# Mutating an antibody against a Brevibacillus SET domain protein

A phenylalanine on one of the target's helices lay where the antibody's heavy and light chains met, with side chains from both gathered around its ring. The target was a SET domain-containing protein from Brevibacillus, and the binder was an antibody Fv.

Target sequence: MLRIEYIEGKGRGVIAAKNIKQGTIIERSPVIVIPQNEIPYIFNTVLINYSFSWGSNETAIALGCGSLYNHSYHPNATYYTRIDDMCIVFQALENIQAGQEITIDYGWHPNAFVWE

Starting design: VH: QVQLQQSDAELVKPGASVKISCKASGYGLRFLSMHWAKQKPEQGLEWIGYIVPHLGMIKYNEKFKGKATLTADKSSSTAYMQLNSLTSEDSAVYFCKRIGGDHWGQGTTLTVSS VL: DIQMTQSPASLSVSVGETVTITCRASENAEDLVAWYQQKQGKSPQLLVYAASNLADGVPSRFSGSGSGTQYSLKINSLQSEDFGSYYCQHNFKEPYTFGGGTRLEIK

Modelled complex:
């Protein structure tokens, strides 16, 4: 269903290998949770750039393709955490054709990156 | 092949504000996570703060709270640092550095002069 | 806050000599200490990370050591291209402070 490809100007991204219908669960990505006390050891590494917020004070790396989806302001997919299941679920917001990049909105609040 | 291109040198008057840009290329938008640093002529480096846009995190060195404001614009792949109420003590070279790896911008020289 | 006290502030030495630069952290930096070289007018370049690991492409005459609160950068058989400024930085927790720097000059 998915393949990883280099995308000009974006690095690696996730591409639909076949058509995906709106509402389809694209991936249930297991996570590796980084405990709060271990975050200082990974913060200044490349891992921070692939992290998701997890719970109230932790961060997580999503396995499979989970940490590789690129951002779009007009995404064709969404994601949500399942804390009890230790996974992040990626779901199609619209029909996605084979060959299209699958994108999500990283900014859980698109304008939240402007801090006072 | 990561490149961080900072805005050109600035010559400004005391009391003004300046906004220094740091444009990232070769990476996806999640890689706008940046440290910022100050280096006065003939002096050492000072850490100003960081921004991690995709996690909604910003932290400032206490010395720079109220002086520096860090932002990022995902649509242009650019991180910004605004410096307010400029004085001669703000004259320095300012660097952005991507969080993770060893990728520095080329530096932006700010001169505050009457 | 963790303060990094770097010494010496400057050093005048000849090619072929061995140089040691030190940084003392005011509290345990958990070995998350980096060393940078900076040439006049250039951005800093990483030499050593996590106290003792050489960055890719850095000559083996450079070495880092230390743990806890005491860290050192050593340059064996100094070459003409090694003159410039050197900085330590801890990256364990905010603020990520730098040492005051060491200017290494030709004698």
């Amino acid at each position: 269903m998915l393949r990883i490809e280099y995308i000009e100007g974006k690095g690696r991204g996730v591409i639909a290998a076949k058509n995906i219908k709106q509402g389809t669960i694209i991936e249930r990505s297991p996570v590796i949770v980084i405990p709060q006390n271990e975050i200082p050891y990974i913060f200044n590494t490349v891992l921070i750039n692939y992290s998701f917020s997890w719970g109230s004070n932790e961060t997580a790396i999503a396995l499979g393709c989970g940490s590789l989806y690129n951002h779009s302001y007009h995404p064709n997919a969404t994601y949500y955490t399942r804390i009890d299941d230790m996974c992040i679920v990626f779901q199609a917001l619209e029909n996605i054709q084979a060959g299209q990049e699958i994108t999500i909105d990283y900014g859980w609040h698109p304008n939240a990156f402007v801090w006072e | 092949q990561v490149q961080l291109q900072q805005s050109d040198a600035e010559l400004v008057k005391p009391g003004a504000s300046v906004k220094i840009s740091c444009k990232a290329s070769g990476y996806g938008l999640r890689f706008l996570s940046m440290h910022w640093a100050k280096q006065k002529p003939e002096q050492g480096l000072e850490w100003i703060g960081y921004i991690v846009p995709h996690l909604g995190m910003i932290k400032y060195n206490e010395k720079f709270k109220g002086k520096a404001t860090l932002t990022a614009d995902k649509s242009s792949s650019t991180a910004y640092m605004q410096l307010n109420s400029l004085t001669s003590e703000d004259s320095a070279v300012y660097f952005c550095k991507r969080i993770g790896g060893d990728h520095w911008g080329q530096g932006t020289t700010l001169t505050v002069s009457s | 806050d963790i303060q990094m006290t770097q010494s010496p502030a400057s050093l005048s030495v000849s090619v072929g000599e061995t140089v040691t630069i030190t940084c003392r952290a005011s509290e345990n930096a958990e070995d998350l200490v980096a060393w940078y070289q900076q040439k006049q007018g250039k951005s800093p370049q990483l030499l050593v990370y996590a106290a003792s690991n050489l960055a890719d492409g850095v000559p083996s005459r450079f070495s880092g050591s230390g743990s806890g609160t005491q860290y050192s950068l050593k340059i064996n058989s100094l070459q003409s291209e090694d003159f410039g400024s050197y900085y330590c930085q801890h990256n364990f927790k905010e603020p990520y402070t730098f040492g005051g720097g060491t200017r290494l000059e030709i004698k």

All structures were computed rather than measured, as was every verdict on whether a mutation helped, harmed or left binding alone. Binder residues carry H: (heavy) or L: (light), and target residues have no prefix. Numbering is sequential along each chain, not by an antibody scheme.

At the start, the phenylalanine, F43, touched H:Y50, H:V52, H:I99 and L:Y96. The light chain also covered P40, Y41 and N44, while the first heavy loop reached N49, Y50 and Y106.

## H:Y27->L and L:N91->Y

H:Y27 grazed G9, K10 and G11, while L:N91 rested on N44 and hydrogen-bonded to it through the binder's backbone. Predicted binding was essentially unchanged, so the starting design was kept. H:L27 gained a backbone hydrogen bond with G9, and L:Y91 touched N44 without one, so gain and loss may have cancelled.

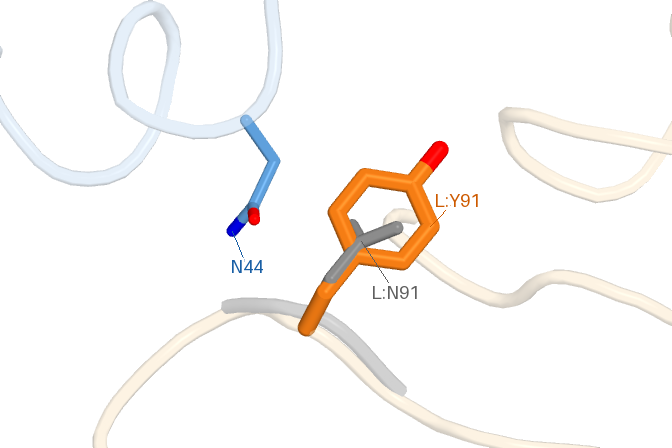
L:N91->Y beside N44, with the old side chain gray, the new one orange and the target blue. These views use one predicted model apiece and draw its polar contacts as dashes; some don't hold up in repeat predictions, and the text doesn't count them.

## H:S33->G, H:P53->G and L:N91->L

H:S33 lightly touched N49, H:P53 brushed F113, and L:N91 held N44. This mutant was less likely to bind, by the model. The contacts hardly changed and did not explain why, though two new glycines may have loosened the loops.

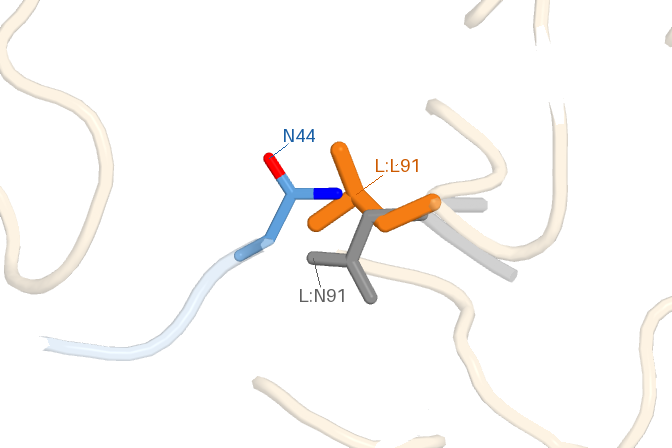
L:N91->L beside N44.

## H:F31->L and H:G56->D

H:F31 lay against N49 and Y50, and H:G56 skimmed F113 and W115. Predicted binding was reduced. Leucine kept N49 but lost Y50, and aspartate only grazed W108. Losing the aromatic contact or placing a charge near hydrophobic rings could have been responsible.

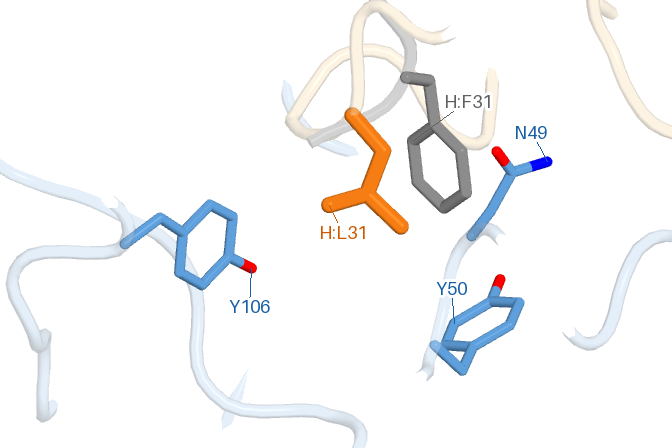
H:F31->L with N49, Y50 and Y106.

## H:Y50->P and H:G56->L

H:Y50 pressed against F43, while H:G56 sat at the edge of F113 and W115. Predicted binding was greatly reduced, and the antibody could not be placed reliably. Proline removed a ring and may have distorted the backbone, while leucine may have crowded the glycine's space.

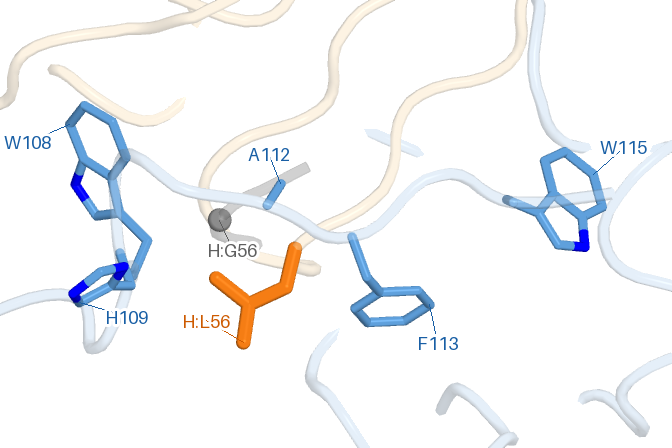
H:G56->L among W108, H109, A112, F113 and W115.

## H:Y50->W, H:L55->N and L:F92->L

H:Y50 met F43, H:L55 nestled against I48, S51 and F52, and L:F92 covered P40 and Y41. By the model, the mutant was far less likely to bind. No dependable complex emerged. Polar asparagine plausibly suited the largely hydrophobic patch poorly, though either change in aromatic bulk could also have mattered.

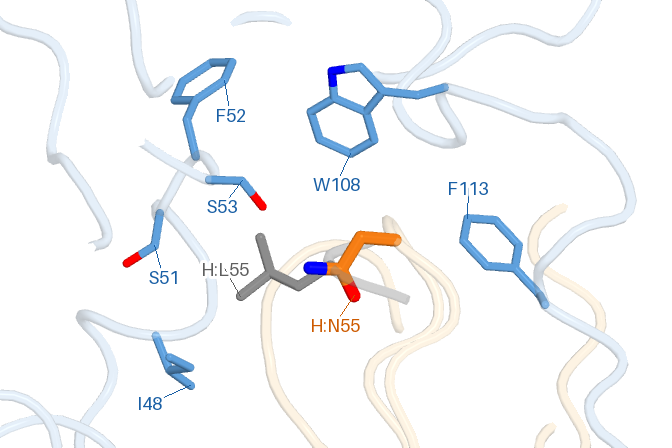
H:L55->N overlaid on the earlier pose, near I48, S51 and F52.

## H:G28->Q, H:I99->K and H:G100->R

H:G28 shared a backbone hydrogen bond with K10, and H:G100 brushed N44, T45 and V46. H:I99 sat against F43 and I48, its backbone bonded to N49. Predicted binding was sharply reduced, leaving no trustworthy pose. Long, charged side chains probably fitted badly beside the helix's hydrophobic residues.

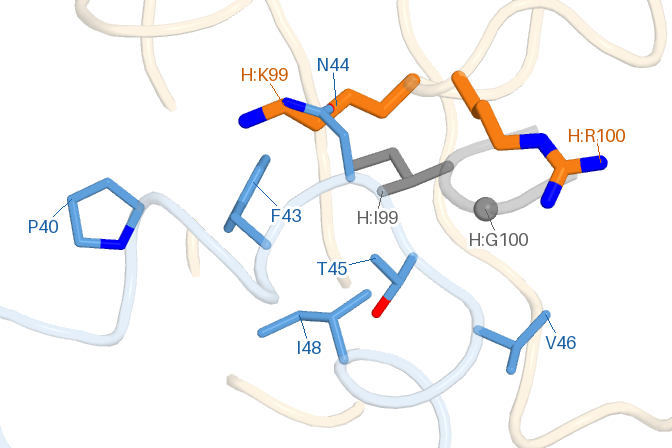
H:I99->K and H:G100->R overlaid on the earlier pose, near F43, N44 and I48.

## H:L29->S, L:E30->R and L:F92->W

H:L29 leaned on H71, L:E30 hydrogen-bonded to Y41, and L:F92 covered P40 and Y41. Predicted binding was improved, making this the best design so far. H:S29 hydrogen-bonded to the backbone of H71, and H:H54 to that of S51. L:W92 kept both neighbours, while L:R30 only grazed Y41. The new bonds and broader ring may have outweighed the bond lost.

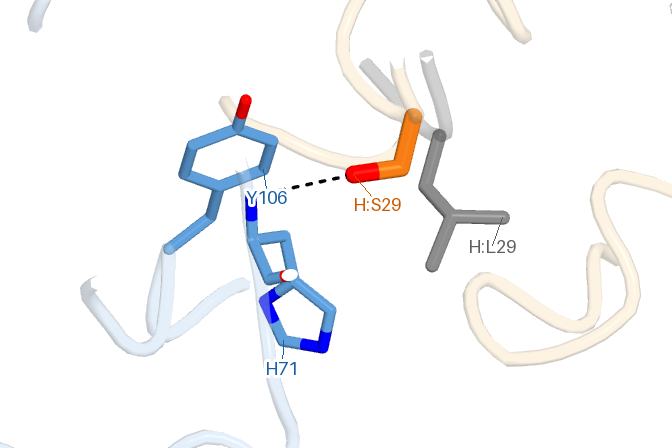
H:L29->S with H71 and Y106.

## L:N91->L and L:E94->P

L:N91 held N44, whereas L:E94 had no lasting target contact. The mutant was more likely to bind, by the model, and both mutations were carried forward. L:L91 touched N44 without the backbone bond, and L:P94 settled against W115, although some contacts of the second heavy loop lapsed. Proline packs well on aromatic faces, a plausible but unisolated source of the gain.

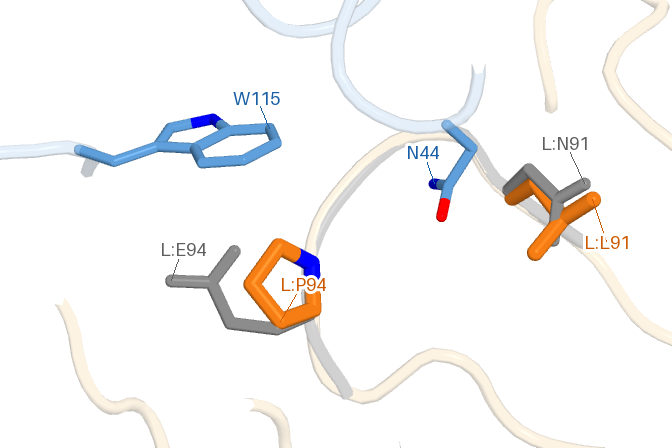
L:N91->L and L:E94->P with N44 and W115.

## H:S29->R, H:R30->T and H:P53->F

H:S29 bonded to H71, and H:P53 skimmed G107 and W108. H:R30 lay against F52 and Y106, hydrogen-bonding to Y106 and the backbones of N49 and S51. Predicted binding was greatly reduced. The pose shifted, with H:R29 on Y50, H:F53 on W108 and H:T30 scarcely reaching Y106. Threonine was probably too short to replace arginine's network of bonds.

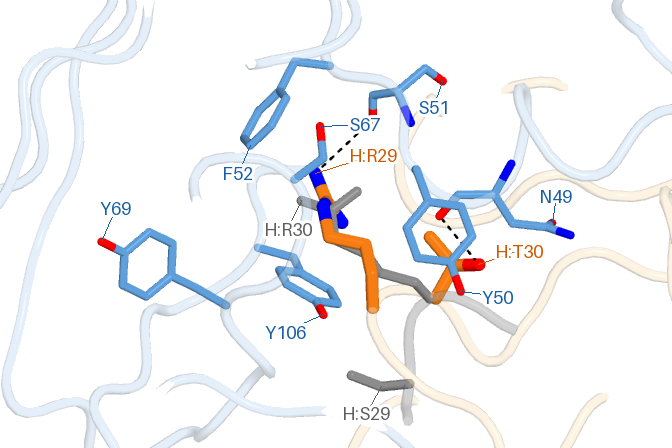
H:R30->T and H:S29->R near N49, Y50, S51 and Y106.

## H:G26->I, H:Y27->F and H:G56->Y

All three residues made only glancing contacts, H:G26 and H:Y27 around G9 and G11, and H:G56 with W108, H109 and N111. The model judged this mutant far less likely to bind and gave no reliable arrangement. The glycines may have allowed turns or close approaches that bulky residues could not.

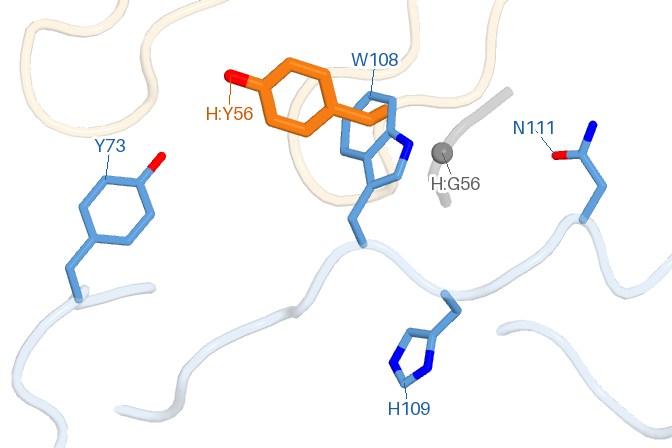
H:G56->Y overlaid on the earlier pose, near W108, H109 and N111.

## H:I99->Q, L:R30->S and L:P94->Y

H:I99 met F43, I48 and N49, L:R30 grazed Y41, and L:P94 rested on W115. Predicted binding was much reduced, with no convincing complex to inspect. Glutamine may have been too polar for F43 and I48, and tyrosine may have altered a loop shaped by proline.

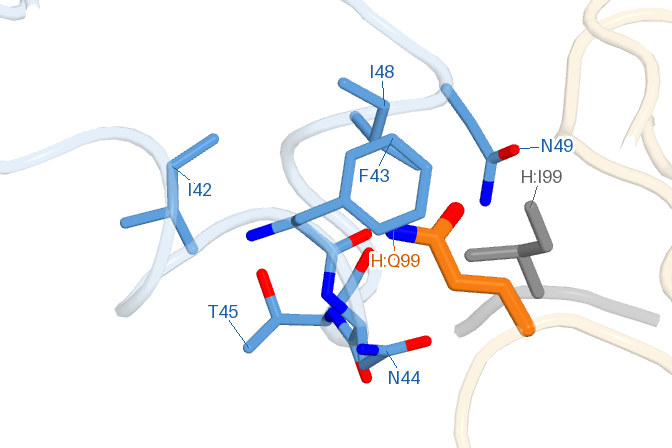
H:I99->Q overlaid on the earlier pose, near F43, I48 and N49.

## H:Y50->F, H:I58->L and L:Y96->F

Both tyrosines flanked F43, and H:I58 just reached W108. Predicted binding was improved, and the mutant became the best design so far. Both phenylalanines now touched W115 as well as F43, and H:L58 packed against W108. H:S33 also gained a hydrogen bond to N49, and H:L55 regained I48. Removing the hydroxyls may have let the hydrophobic surfaces fit more closely.

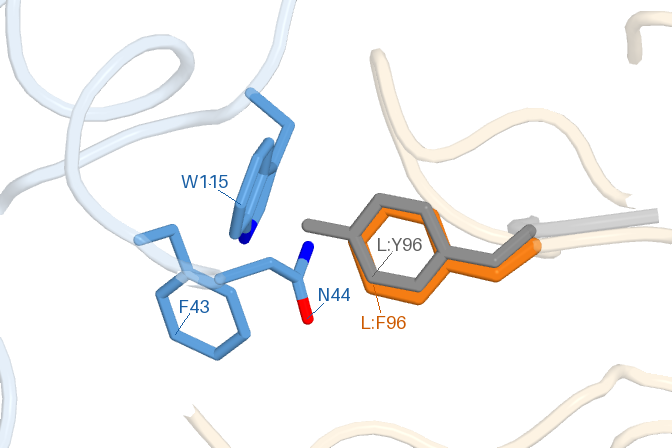
L:Y96->F with F43, N44 and W115.

## H:M57->I and L:L91->W

H:M57 spanned F43 and F113, while L:L91 touched N44. By the model, binding became far less likely. H:I57 met A112 and F113 but not F43, and L:W91 stayed on N44. H:F50 lost W115, and H:L58 lost W108. The shorter, branched isoleucine or the bulky tryptophan may have disturbed the surrounding fit.

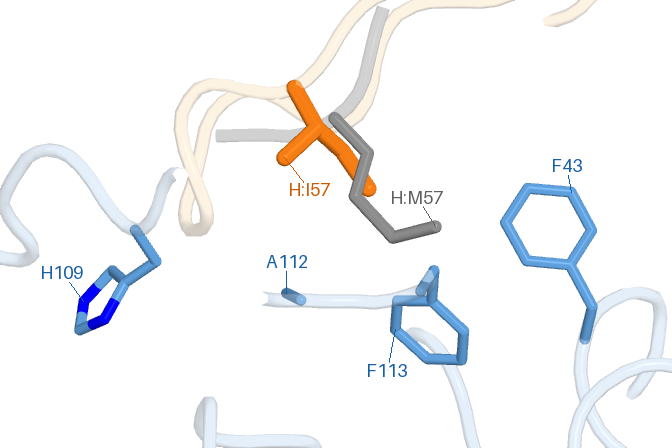
H:M57->I among F43, H109, A112 and F113.

## H:G26->F, H:S29->G and L:L91->F

H:G26 skimmed G9 and G11, H:S29 bonded to H71, and L:L91 lay on N44. Predicted binding was strongly reduced. H:F26 made only faint contact, L:F91 kept N44, and H:G29 lost steady contact altogether. Losing serine's hydrogen bond, along with the packing of H:I51 and H:L58 on W108, probably contributed.

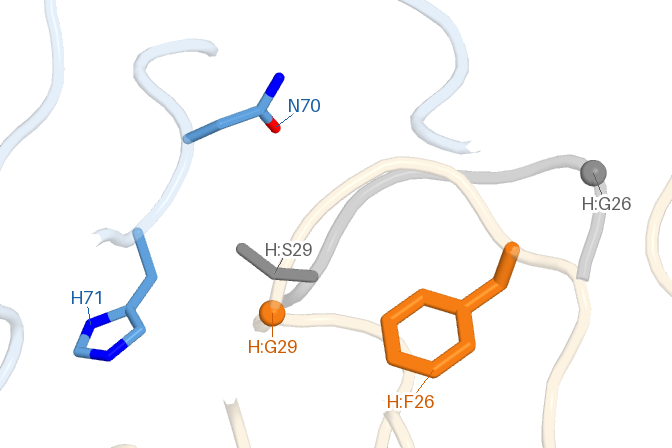
H:G26->F and H:S29->G, with N70 and H71.

## H:F50->L, L:L32->F and L:L91->I

H:F50 bridged F43 and W115, L:L32 touched Y41, and L:L91 touched N44. The mutant was much less likely to bind, by the model. Both light-chain replacements kept their partners, but H:L50 lost W115, suggesting that leucine could not span both rings. Bonds from H:G28 to K10 and H:S33 to N49 also disappeared.

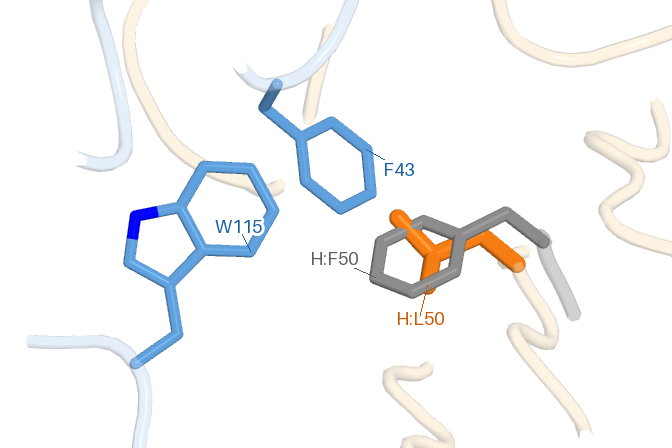
H:F50->L with F43 and W115.

## H:F31->Y, H:I99->F and L:P94->I

H:F31 lay on N49 and Y50, H:I99 met F43, N44, I48 and N49, and L:P94 rested on W115. Predicted binding was greatly reduced. H:Y31 added a hydrogen bond to Y50, but H:F99 lost N44 and the backbone bond to N49, and L:I94 only brushed W115 and E116. The added bond apparently could not offset the poorer fit elsewhere.

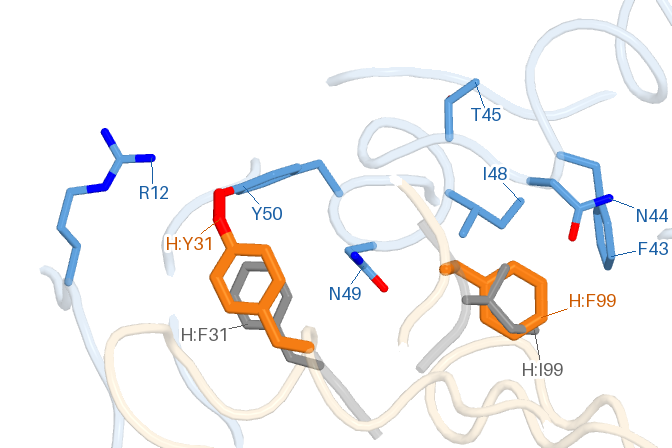
H:I99->F and H:F31->Y near F43, I48, N49 and Y50.

## H:H35->R, H:F50->E and L:L32->S

H:H35 hydrogen-bonded to N44, H:F50 joined F43 and W115, and L:L32 leaned on Y41. The model rated the mutant far less likely to bind. Arginine still bonded to N44, but glutamate lost W115 and serine lost Y41. A carboxylate beside F43 was probably costly too, since it would have to shed water there.

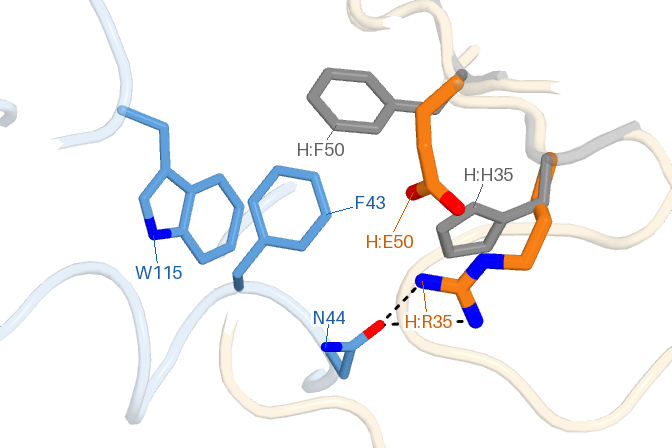
H:H35->R and H:F50->E with F43, N44 and W115.

## L:L32->F and L:F96->L

L:L32 touched Y41, and L:F96 lay against F43 and W115. Predicted binding was sharply reduced. L:F32 added N44, but L:L96 lost W115 and only grazed F43, while H:H35 lost its bond to N44. Leucine may have left a gap in the aromatic cluster, or the new ring may have crowded N44.

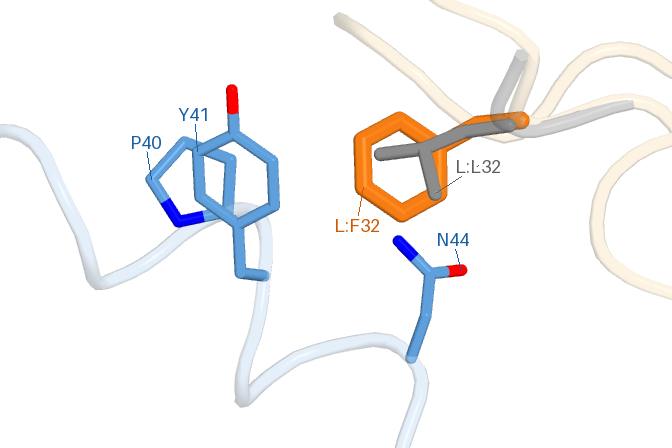
L:L32->F beside P40, Y41 and N44.

## The resulting design

The overall best design carried H:L29->S, H:Y50->F, H:I58->L, L:E30->R, L:N91->L, L:F92->W, L:E94->P and L:Y96->F. Its predicted binding was greatly improved over the start, and its interface was modelled with confidence.

Final design: VH: QVQLQQSDAELVKPGASVKISCKASGYGSRFLSMHWAKQKPEQGLEWIGFIVPHLGMLKYNEKFKGKATLTADKSSSTAYMQLNSLTSEDSAVYFCKRIGGDHWGQGTTLTVSS VL: DIQMTQSPASLSVSVGETVTITCRASENARDLVAWYQQKQGKSPQLLVYAASNLADGVPSRFSGSGSGTQYSLKINSLQSEDFGSYYCQHLWKPPFTFGGGTRLEIK

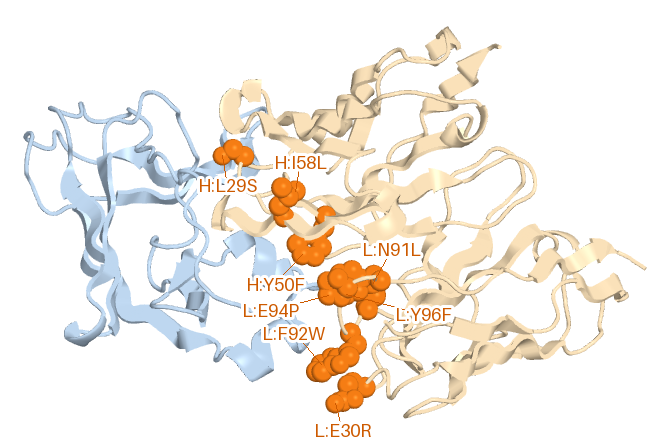
The whole final complex, with the target pale blue, the binder pale orange and the mutated side chains as orange spheres.

## What this target wants from a binder

Because mutations always came in groups, the preferences at single positions were inferred. The predictions favored a close hydrophobic fit around F43 and W115, with phenylalanine at H:50 and L:96 and proline at L:94. They also favored isoleucine at H:99 against F43 and I48, flexible methionine at H:57, and leucine at H:55 and H:58. The contact between H:L58 and W108 vanished in several poorer mutants even though that leucine was retained.

Around this core, the predictions favored hydrogen bonds to the target's backbone from a long arginine at H:30 and a small serine at H:29. An aromatic ring at H:31 suited Y50, and another at L:92 suited P40 and Y41. Leucines at L:32 and L:91 covered Y41 and N44, although the evidence at L:91 was mixed.

The predictions disfavored mutants with charged or polar residues at H:50, H:55 or H:99, with leucine in place of the interface rings, or with larger residues replacing H:G26 or H:G56. Extra bulk at L:32 or H:99 likewise accompanied reduced predicted binding, suggesting that shape mattered as well as hydrophobicity.